# Nanobody variants against a Xanthomonadaceae DUF695 protein

The target is a DUF695 domain-containing protein from Xanthomonadaceae, possibly a single domain of it.

Target sequence: MDTDRQDWTLYDTDDAEDGPRVWQIREAFPDGLKPAAFPVAVIVEWQYADEGLPDPDTLAALHAFEADLAPLDAPEGDALLTHVIRGGGISELCWYVRDQEAFMQGFNQVLAGKPRYPLAIEFLEDPEWDYRRSIVENFAH

Starting nanobody, numbered sequentially rather than by an antibody scheme: EVQLVESGGGLVQAGESLRLSCAASGSISRFLIVGWYRQPPGKQREGVAAIFRYGGTIYAESVKGRFAISKANAKNTVYLQMNSLRPEDTAVYYCKVAKFLKSYWGQGTQVTVSS

Backbone model:
Amino acid sequence: MDTDRQDWTLYDTDDAEDGPRVWQIREAFPDGLKPAAFPVAVIVEWQYADEGLPDPDTLAALHAFEADLAPLDAPEGDALLTHVIRGGGISELCWYVRDQEAFMQGFNQVLAGKPRYPLAIEFLEDPEWDYRRSIVENFAH
Amino acid sequence: EVQLVESGGGLVQAGESLRLSCAASGSISRFLIVGWYRQPPGKQREGVAAIFRYGGTIYAESVKGRFAISKANAKNTVYLQMNSLRPEDTAVYYCKVAKFLKSYWGQGTQVTVSS
Repeated sequence: MDTDRQDWTLYDTDDAEDGPRVWQIREAFPDGLKPAAFPVAVIVEWQYADEGLPDPDTLAALHAFEADLAPLDAPEGDALLTHVIRGGGISELCWYVRDQEAFMQGFNQVLAGKPRYPLAIEFLEDPEWDYRRSIVENFAH
Repeated sequence: EVQLVESGGGLVQAGESLRLSCAASGSISRFLIVGWYRQPPGKQREGVAAIFRYGGTIYAESVKGRFAISKANAKNTVYLQMNSLRPEDTAVYYCKVAKFLKSYWGQGTQVTVSS
């Protein structure tokens, strides 16, 4: 992932019910991008604990995992990483993709030969990007 | 597997309010989407409101401004506050959660709004 932090905003929150969270949200997209062209959210979760933020060793493992997946963020191509959220014992990555099957083939290929990570993967048909909007709106006030 | 039990339905007059509850047998904090659907008499089931994992909400246009969805993760419960009820809101209301391409539905609770 060849990202500059200028394209991303970092938020820290800590509320009584949900505890501390770190939010990394993509703010800049290629000119003329249509959400409907990337209609599937692919949500990858790693549960590292029962609650809270990752300790330093866990955070290092999460960063190494994210580095392994960096080729999947292809702004001129078929998939866009839109957020990375950590908290409540979970690290969540989300891509919006043109085609779910093609994305998963690439996902499995970049992880071939890597350690087995404790992942759960969810798919959401979301041509209007309602899920991303629901996250961004937490910070619009 | 998650079991969902709706409650709070009943017979009310137009303009009154009801609050529906959906109690889940397991943790709801992990579901991507939790929502309410309704089936009016003789019609297909339609979406009413949904709440995403991180708290953002969406509403059907016909209920926007009158209904409010919320959740209490610690109680494994989802709520639908229904204000300014109209006869066309008469329906069986269902709670739904979705995870891993599976959906879990409650049994439904009847809401009847008389004029």

All structures here are predicted, and every statement about binding rests on scoring those structures rather than on measurement.

## R30K+G56K

R30K+G56K ranks far below the starting design, which remains the reference. In the reference, Arg30 of CDR1 hydrogen-bonds to target Gln47 and rests against Ile90, while Gly56 of CDR2 grazes target Ser134. The variant cannot be placed confidently on the target. A long, charged lysine may fit poorly where glycine sat, but the paired mutations cannot be judged separately.

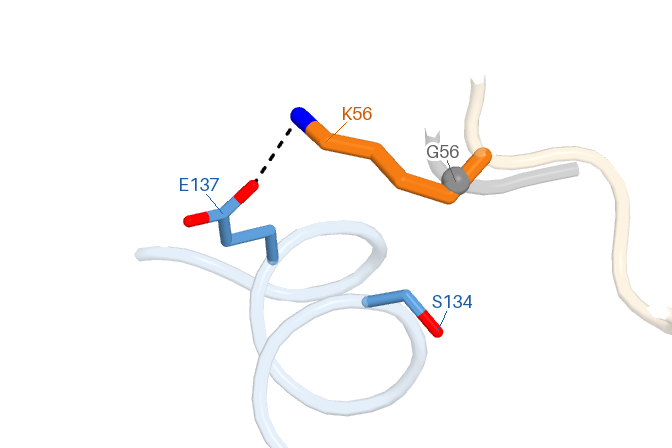
G56K near target Ser134 and Glu137, with the old side chain in gray, the new one in orange and target residues in blue. Each close-up shows one of several predicted models, with close polar atoms joined by dashes; the text counts only contacts that most of the models share.

## R53N

R53N is strongly disfavored by the calculation. Arg53 of CDR2 forms salt bridges with target Glu45, Glu92 and Glu122, and with asparagine there the model finds no reliable binding mode. Asparagine is short and neutral, so it probably cannot reach or compensate this acidic cluster.

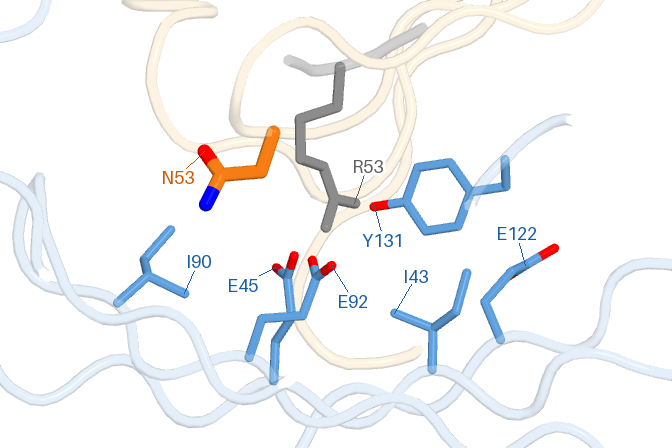
R53N with target Glu45, Glu92, Glu122 and neighboring residues.

## R30S

R30S ranks about level with the reference and is not retained. Ser30 keeps no consistent hold on the target, giving up the contacts with Gln47 and Ile90, while binder Leu101 gains packing against target Phe123. The Arg30 contacts thus appear dispensable, or are offset by that gain.

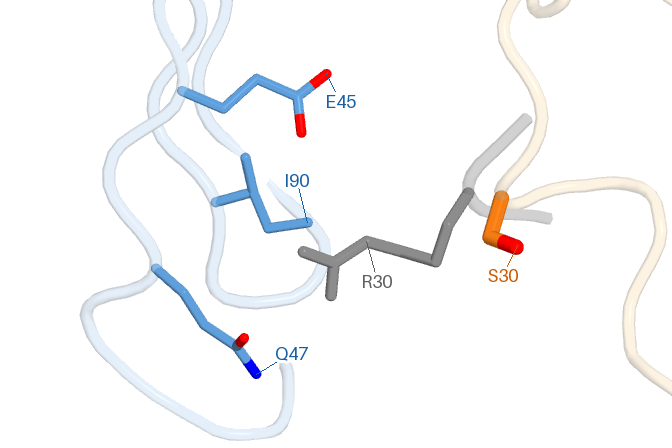
R30S beside target Glu45, Gln47 and Ile90.

## R53Y

R53Y is far inferior by the score. The salt bridges of Arg53 are no longer possible, and the predicted complex becomes uncertain. Tyrosine offers length and a hydroxyl but no positive charge, which suggests that size and hydrogen bonding are insufficient among the target's glutamates.

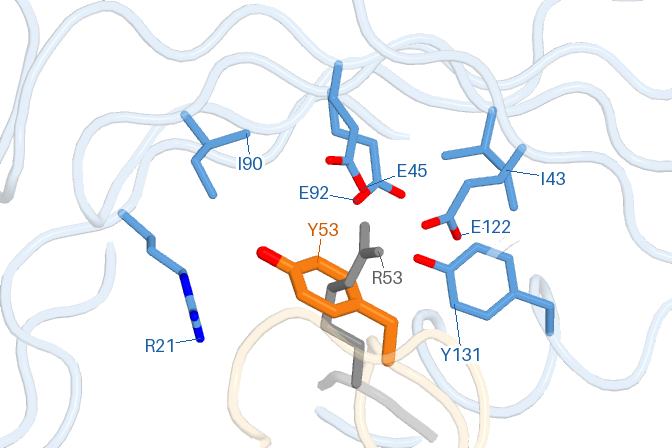
R53Y laid onto the reference pose, near target Glu45, Glu92 and Glu122.

## I33L+R53L

I33L+R53L is much less likely to bind, by the model. Ile33 of CDR1 only brushes target Leu124 in the reference, whereas Arg53 engages the acidic cluster. No dependable pose emerges for the variant. A hydrocarbon side chain at 53 would leave the carboxylates without a partner, consistent with the earlier substitutions, although I33L may also contribute.

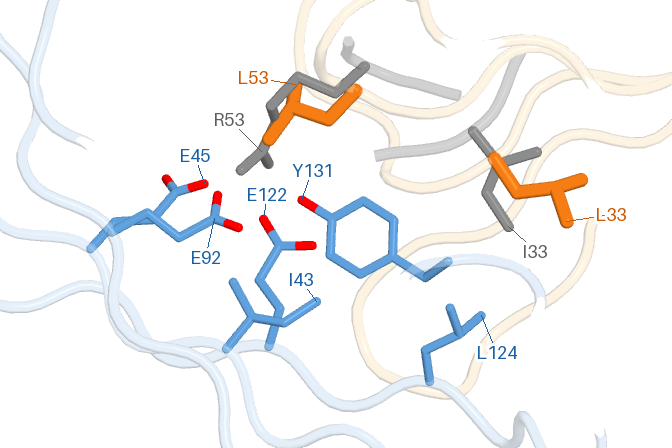
R53L and I33L with target Glu45, Glu92, Glu122 and Leu124.

## Y54D

Y54D is expected to be a much weaker binder. Tyr54 of CDR2 packs against target Arg21, Trp23, Ile85, Glu92, Tyr131 and Ile135, and makes a hydrogen bond to Glu92 and a backbone hydrogen bond to Asn138. With aspartate, the nanobody has no well-defined position. The likely costs are lost aromatic surface and a negative charge close to Glu92.

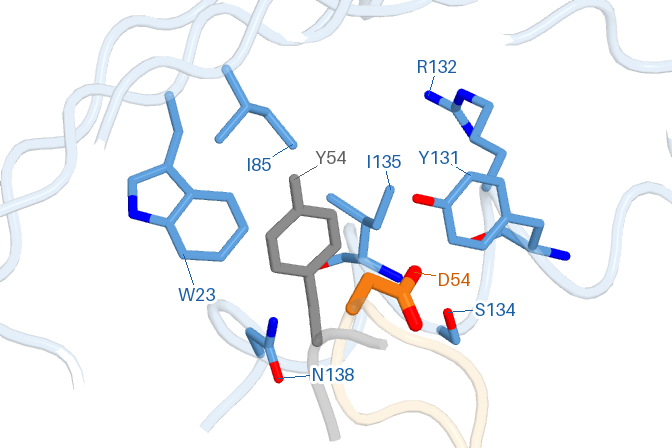
Y54D laid onto the reference pose, among target Trp23, Ile85, Tyr131, Ile135 and Asn138.

## F52L

F52L ranks far lower than the reference. Phe52 of CDR2 lies against Asp130, Tyr131 and Ser134 on a target helix, and the leucine variant yields no trustworthy complex. Branched leucine may fail to reproduce the ring's flat packing, and it has no polar group to offer in exchange.

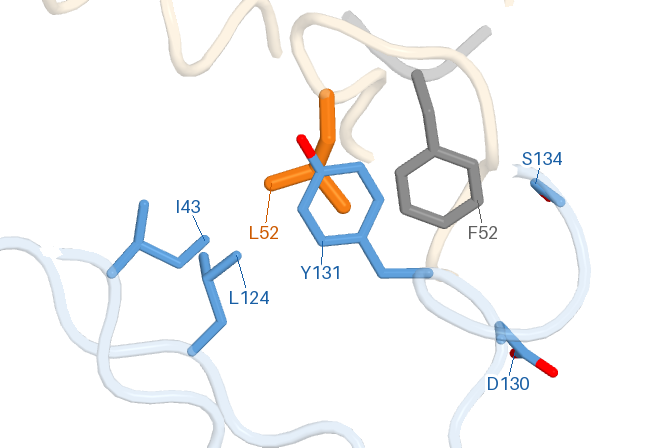
F52L next to target Asp130, Tyr131 and Ser134.

## L32I+S103E

L32I+S103E is superior by the score and becomes the reference. Leu32 of CDR1 packs against target Ile43, Leu124 and Tyr131; Ile32 keeps Ile43 and Tyr131. Position 103 in CDR3 makes no lasting target contact as either serine or glutamate. These contacts do not explain the gain, and neither mutation can be credited alone.

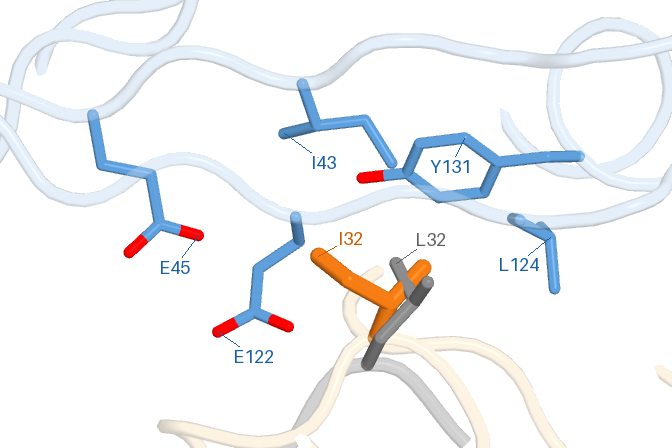
L32I with target Ile43, Leu124 and Tyr131.

## I32V+F100L

I32V+F100L leaves the ranking essentially unchanged, and neither mutation is carried forward. Val32 preserves the packing of Ile32 against target Ile43 and Tyr131. In CDR3, Phe100 rests on target Ile121, whereas Leu100 only skims Ile121 and Glu122. Both smaller side chains seem tolerated, though opposing effects could cancel.

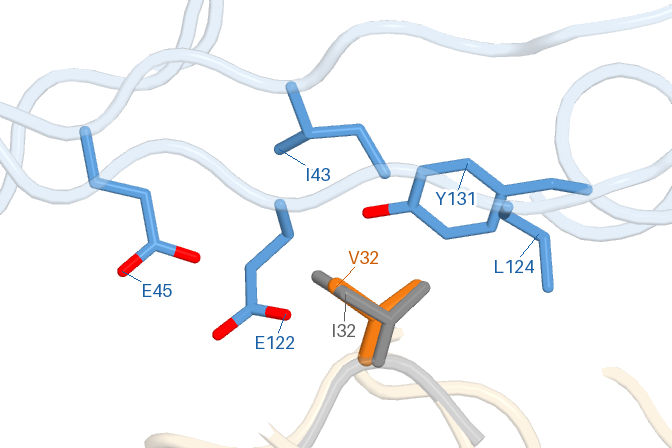
I32V with target Ile43, Tyr131 and nearby residues.

## R53F+L101I

The calculation heavily disfavors R53F+L101I, and the reference stands. In that reference, Arg53 forms salt bridges with target Glu45 and Glu92, and Leu101 of CDR3 has no persistent contact. The variant's placement is unresolved. L101I is not tested alone, but the result again fits a need for positive charge at 53.

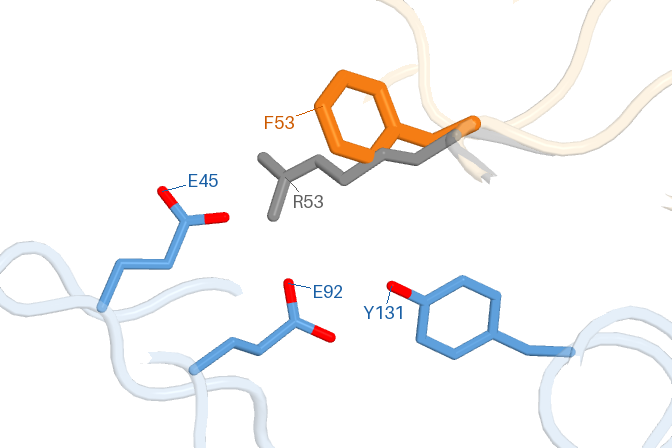
R53F near target Glu45, Glu92 and Tyr131.

## I32F

I32F is predicted to bind far more weakly. Ile32 sits against target Ile43 and Tyr131, and with phenylalanine the model settles on no credible arrangement. Since leucine, isoleucine and valine are all accommodated, the site probably accepts aliphatic side chains but lacks room for a rigid ring.

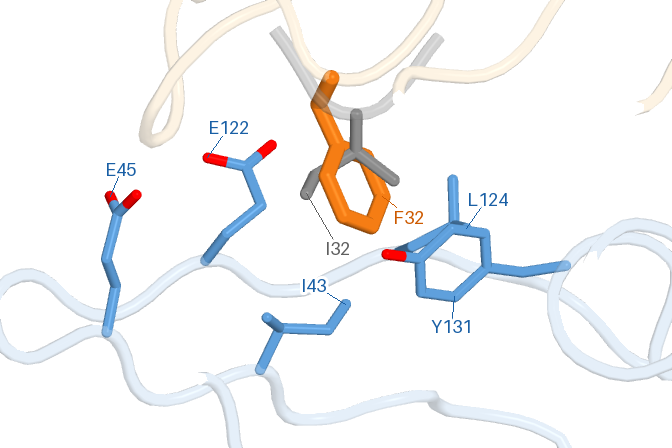
I32F beside target Ile43, Leu124 and Tyr131.

## F52N

F52N is more likely to bind, by the model, and replaces the reference. Asn52 gives up the packing of Phe52 on target Asp130, stays against Tyr131 and Ser134, and adds hydrogen bonding to Ser134.

The pose also shifts. Binder Ile33 now packs against target Leu124 and Asp130, and binder Ile58 against Arg133. Tyr54 loses its packing with target Tyr131 and Ile135 and its backbone hydrogen bond to Asn138. Asparagine resembles leucine in size, so its polar amide plausibly explains their different outcomes, although the gain may depend on the whole rearrangement or on the intervening L32I+S103E.

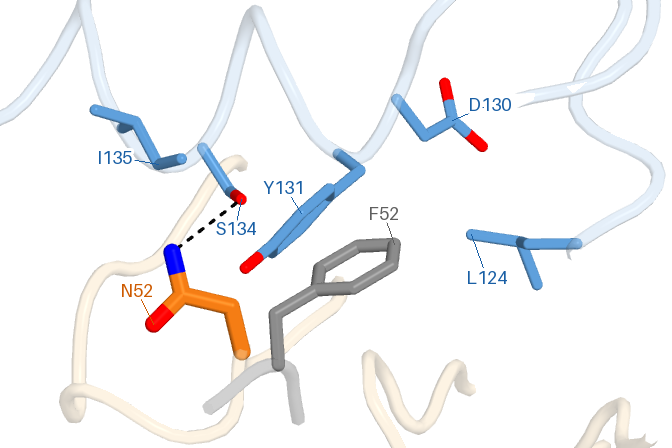
F52N with target Asp130, Tyr131 and Ser134.

## T57L

T57L falls far below the reference in rank. Thr57 of CDR2 lightly touches target Ser134, Glu137 and Asn138, and Leu57 remains in marginal contact with Ser134 and Glu137. So small a contact change does not account for the drop. Threonine may help shape the loop or suit these polar surroundings better.

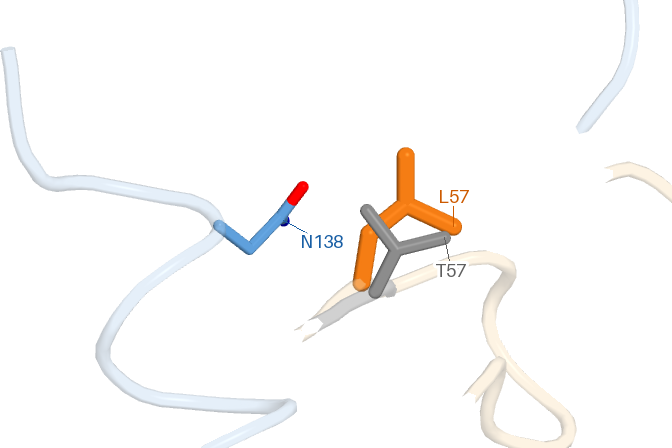
T57L near target Asn138.

## F100L

F100L, this time alone, is favored by the calculation and becomes the reference. Leu100, like Phe100 before it, packs against target Glu122 and makes a backbone hydrogen bond to it, so the contacts leave the gain unexplained. The earlier neutral result included I32V and preceded the shift in pose, and either could account for the difference.

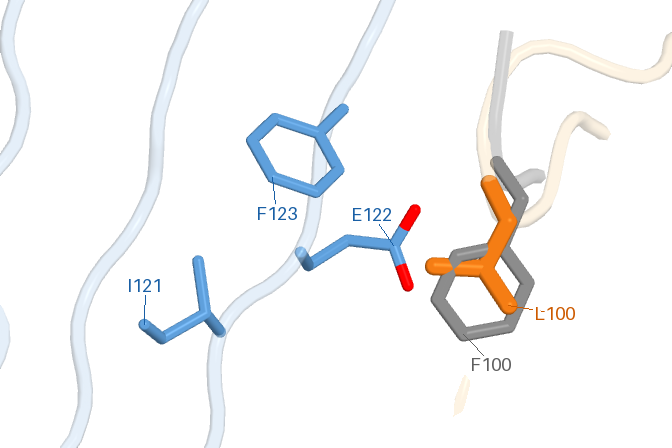
F100L alongside target Ile121, Glu122 and Phe123.

## Y54L

Y54L is far inferior by the score and is not kept. Tyr54 packs against target Arg21, Trp23, Ile85 and Glu92 and hydrogen-bonds to Glu92, whereas Leu54 retains only Trp23. Other contacts also disappear: the hydrogen bond from binder Asn52 to the backbone of target Ser134, and both the Lys99 salt bridge and the Leu100 packing with target Glu122. Together with Y54D, this suggests that tyrosine's ring and hydroxyl help seat the wider interface.

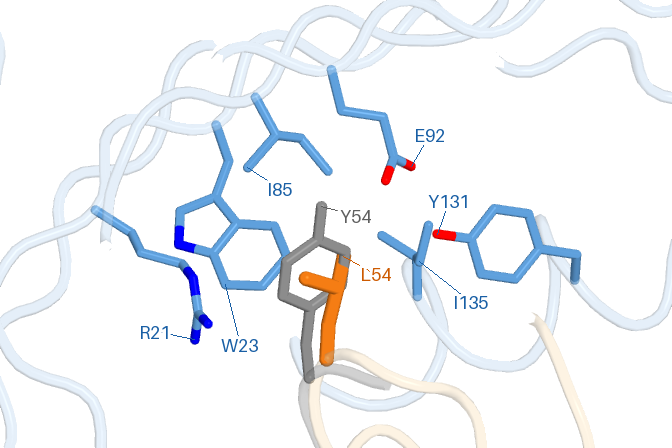
Y54L among target Arg21, Trp23, Ile85 and Glu92.

## Best design and target preferences

The best design carries L32I+F52N+F100L+S103E. It ranks far above the starting nanobody, and its interface is predicted with confidence.

Final sequence: EVQLVESGGGLVQAGESLRLSCAASGSISRFIIVGWYRQPPGKQREGVAAINRYGGTIYAESVKGRFAISKANAKNTVYLQMNSLRPEDTAVYYCKVAKLLKEYWGQGTQVTVSS

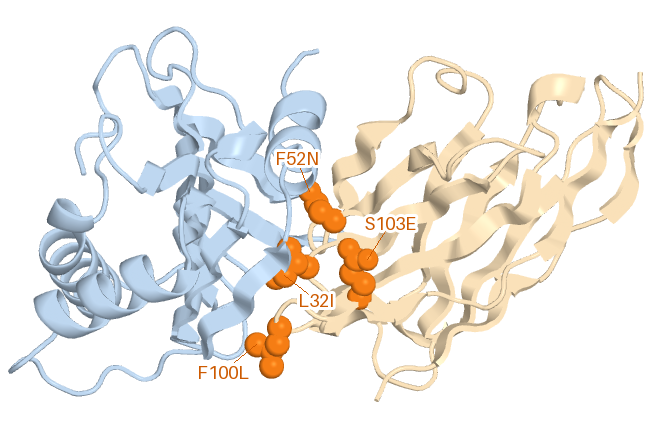
The final complex, with the target in pale blue, the binder in pale orange and side chains that differ from the start as orange spheres.

The predictions favor a binder anchored by CDR2. Arg53 supplies a long, positively charged side chain for target Glu45 and Glu92. Tyr54 supplies a ring for the surface around target Arg21, Trp23 and Ile85, and hydrogen-bonds to Glu92. At 52, asparagine is preferred, bonding to both the side chain and backbone of target Ser134, while binder Ile58 lies along Asp130, Arg133 and Ser134 of the same helix.

In CDR1, the model favors a modest aliphatic residue at 32 against target Ile43 and Tyr131, with Ile33 covering Leu124 and Asp130; Arg30 appears optional. CDR3 follows a target strand, with Lys99 forming a salt bridge to Glu122 and leucine preferred at 100 beside it. Binder Leu101 makes a backbone-to-backbone hydrogen bond with target Phe123 and packs along Phe123, Leu124 and Glu125.

The calculations argue against neutral residues at 53, aspartate or leucine at 54, phenylalanine at 32, and leucine at 52 or 57. Lysine at 56 is also suspect, though it is tested only together with R30K.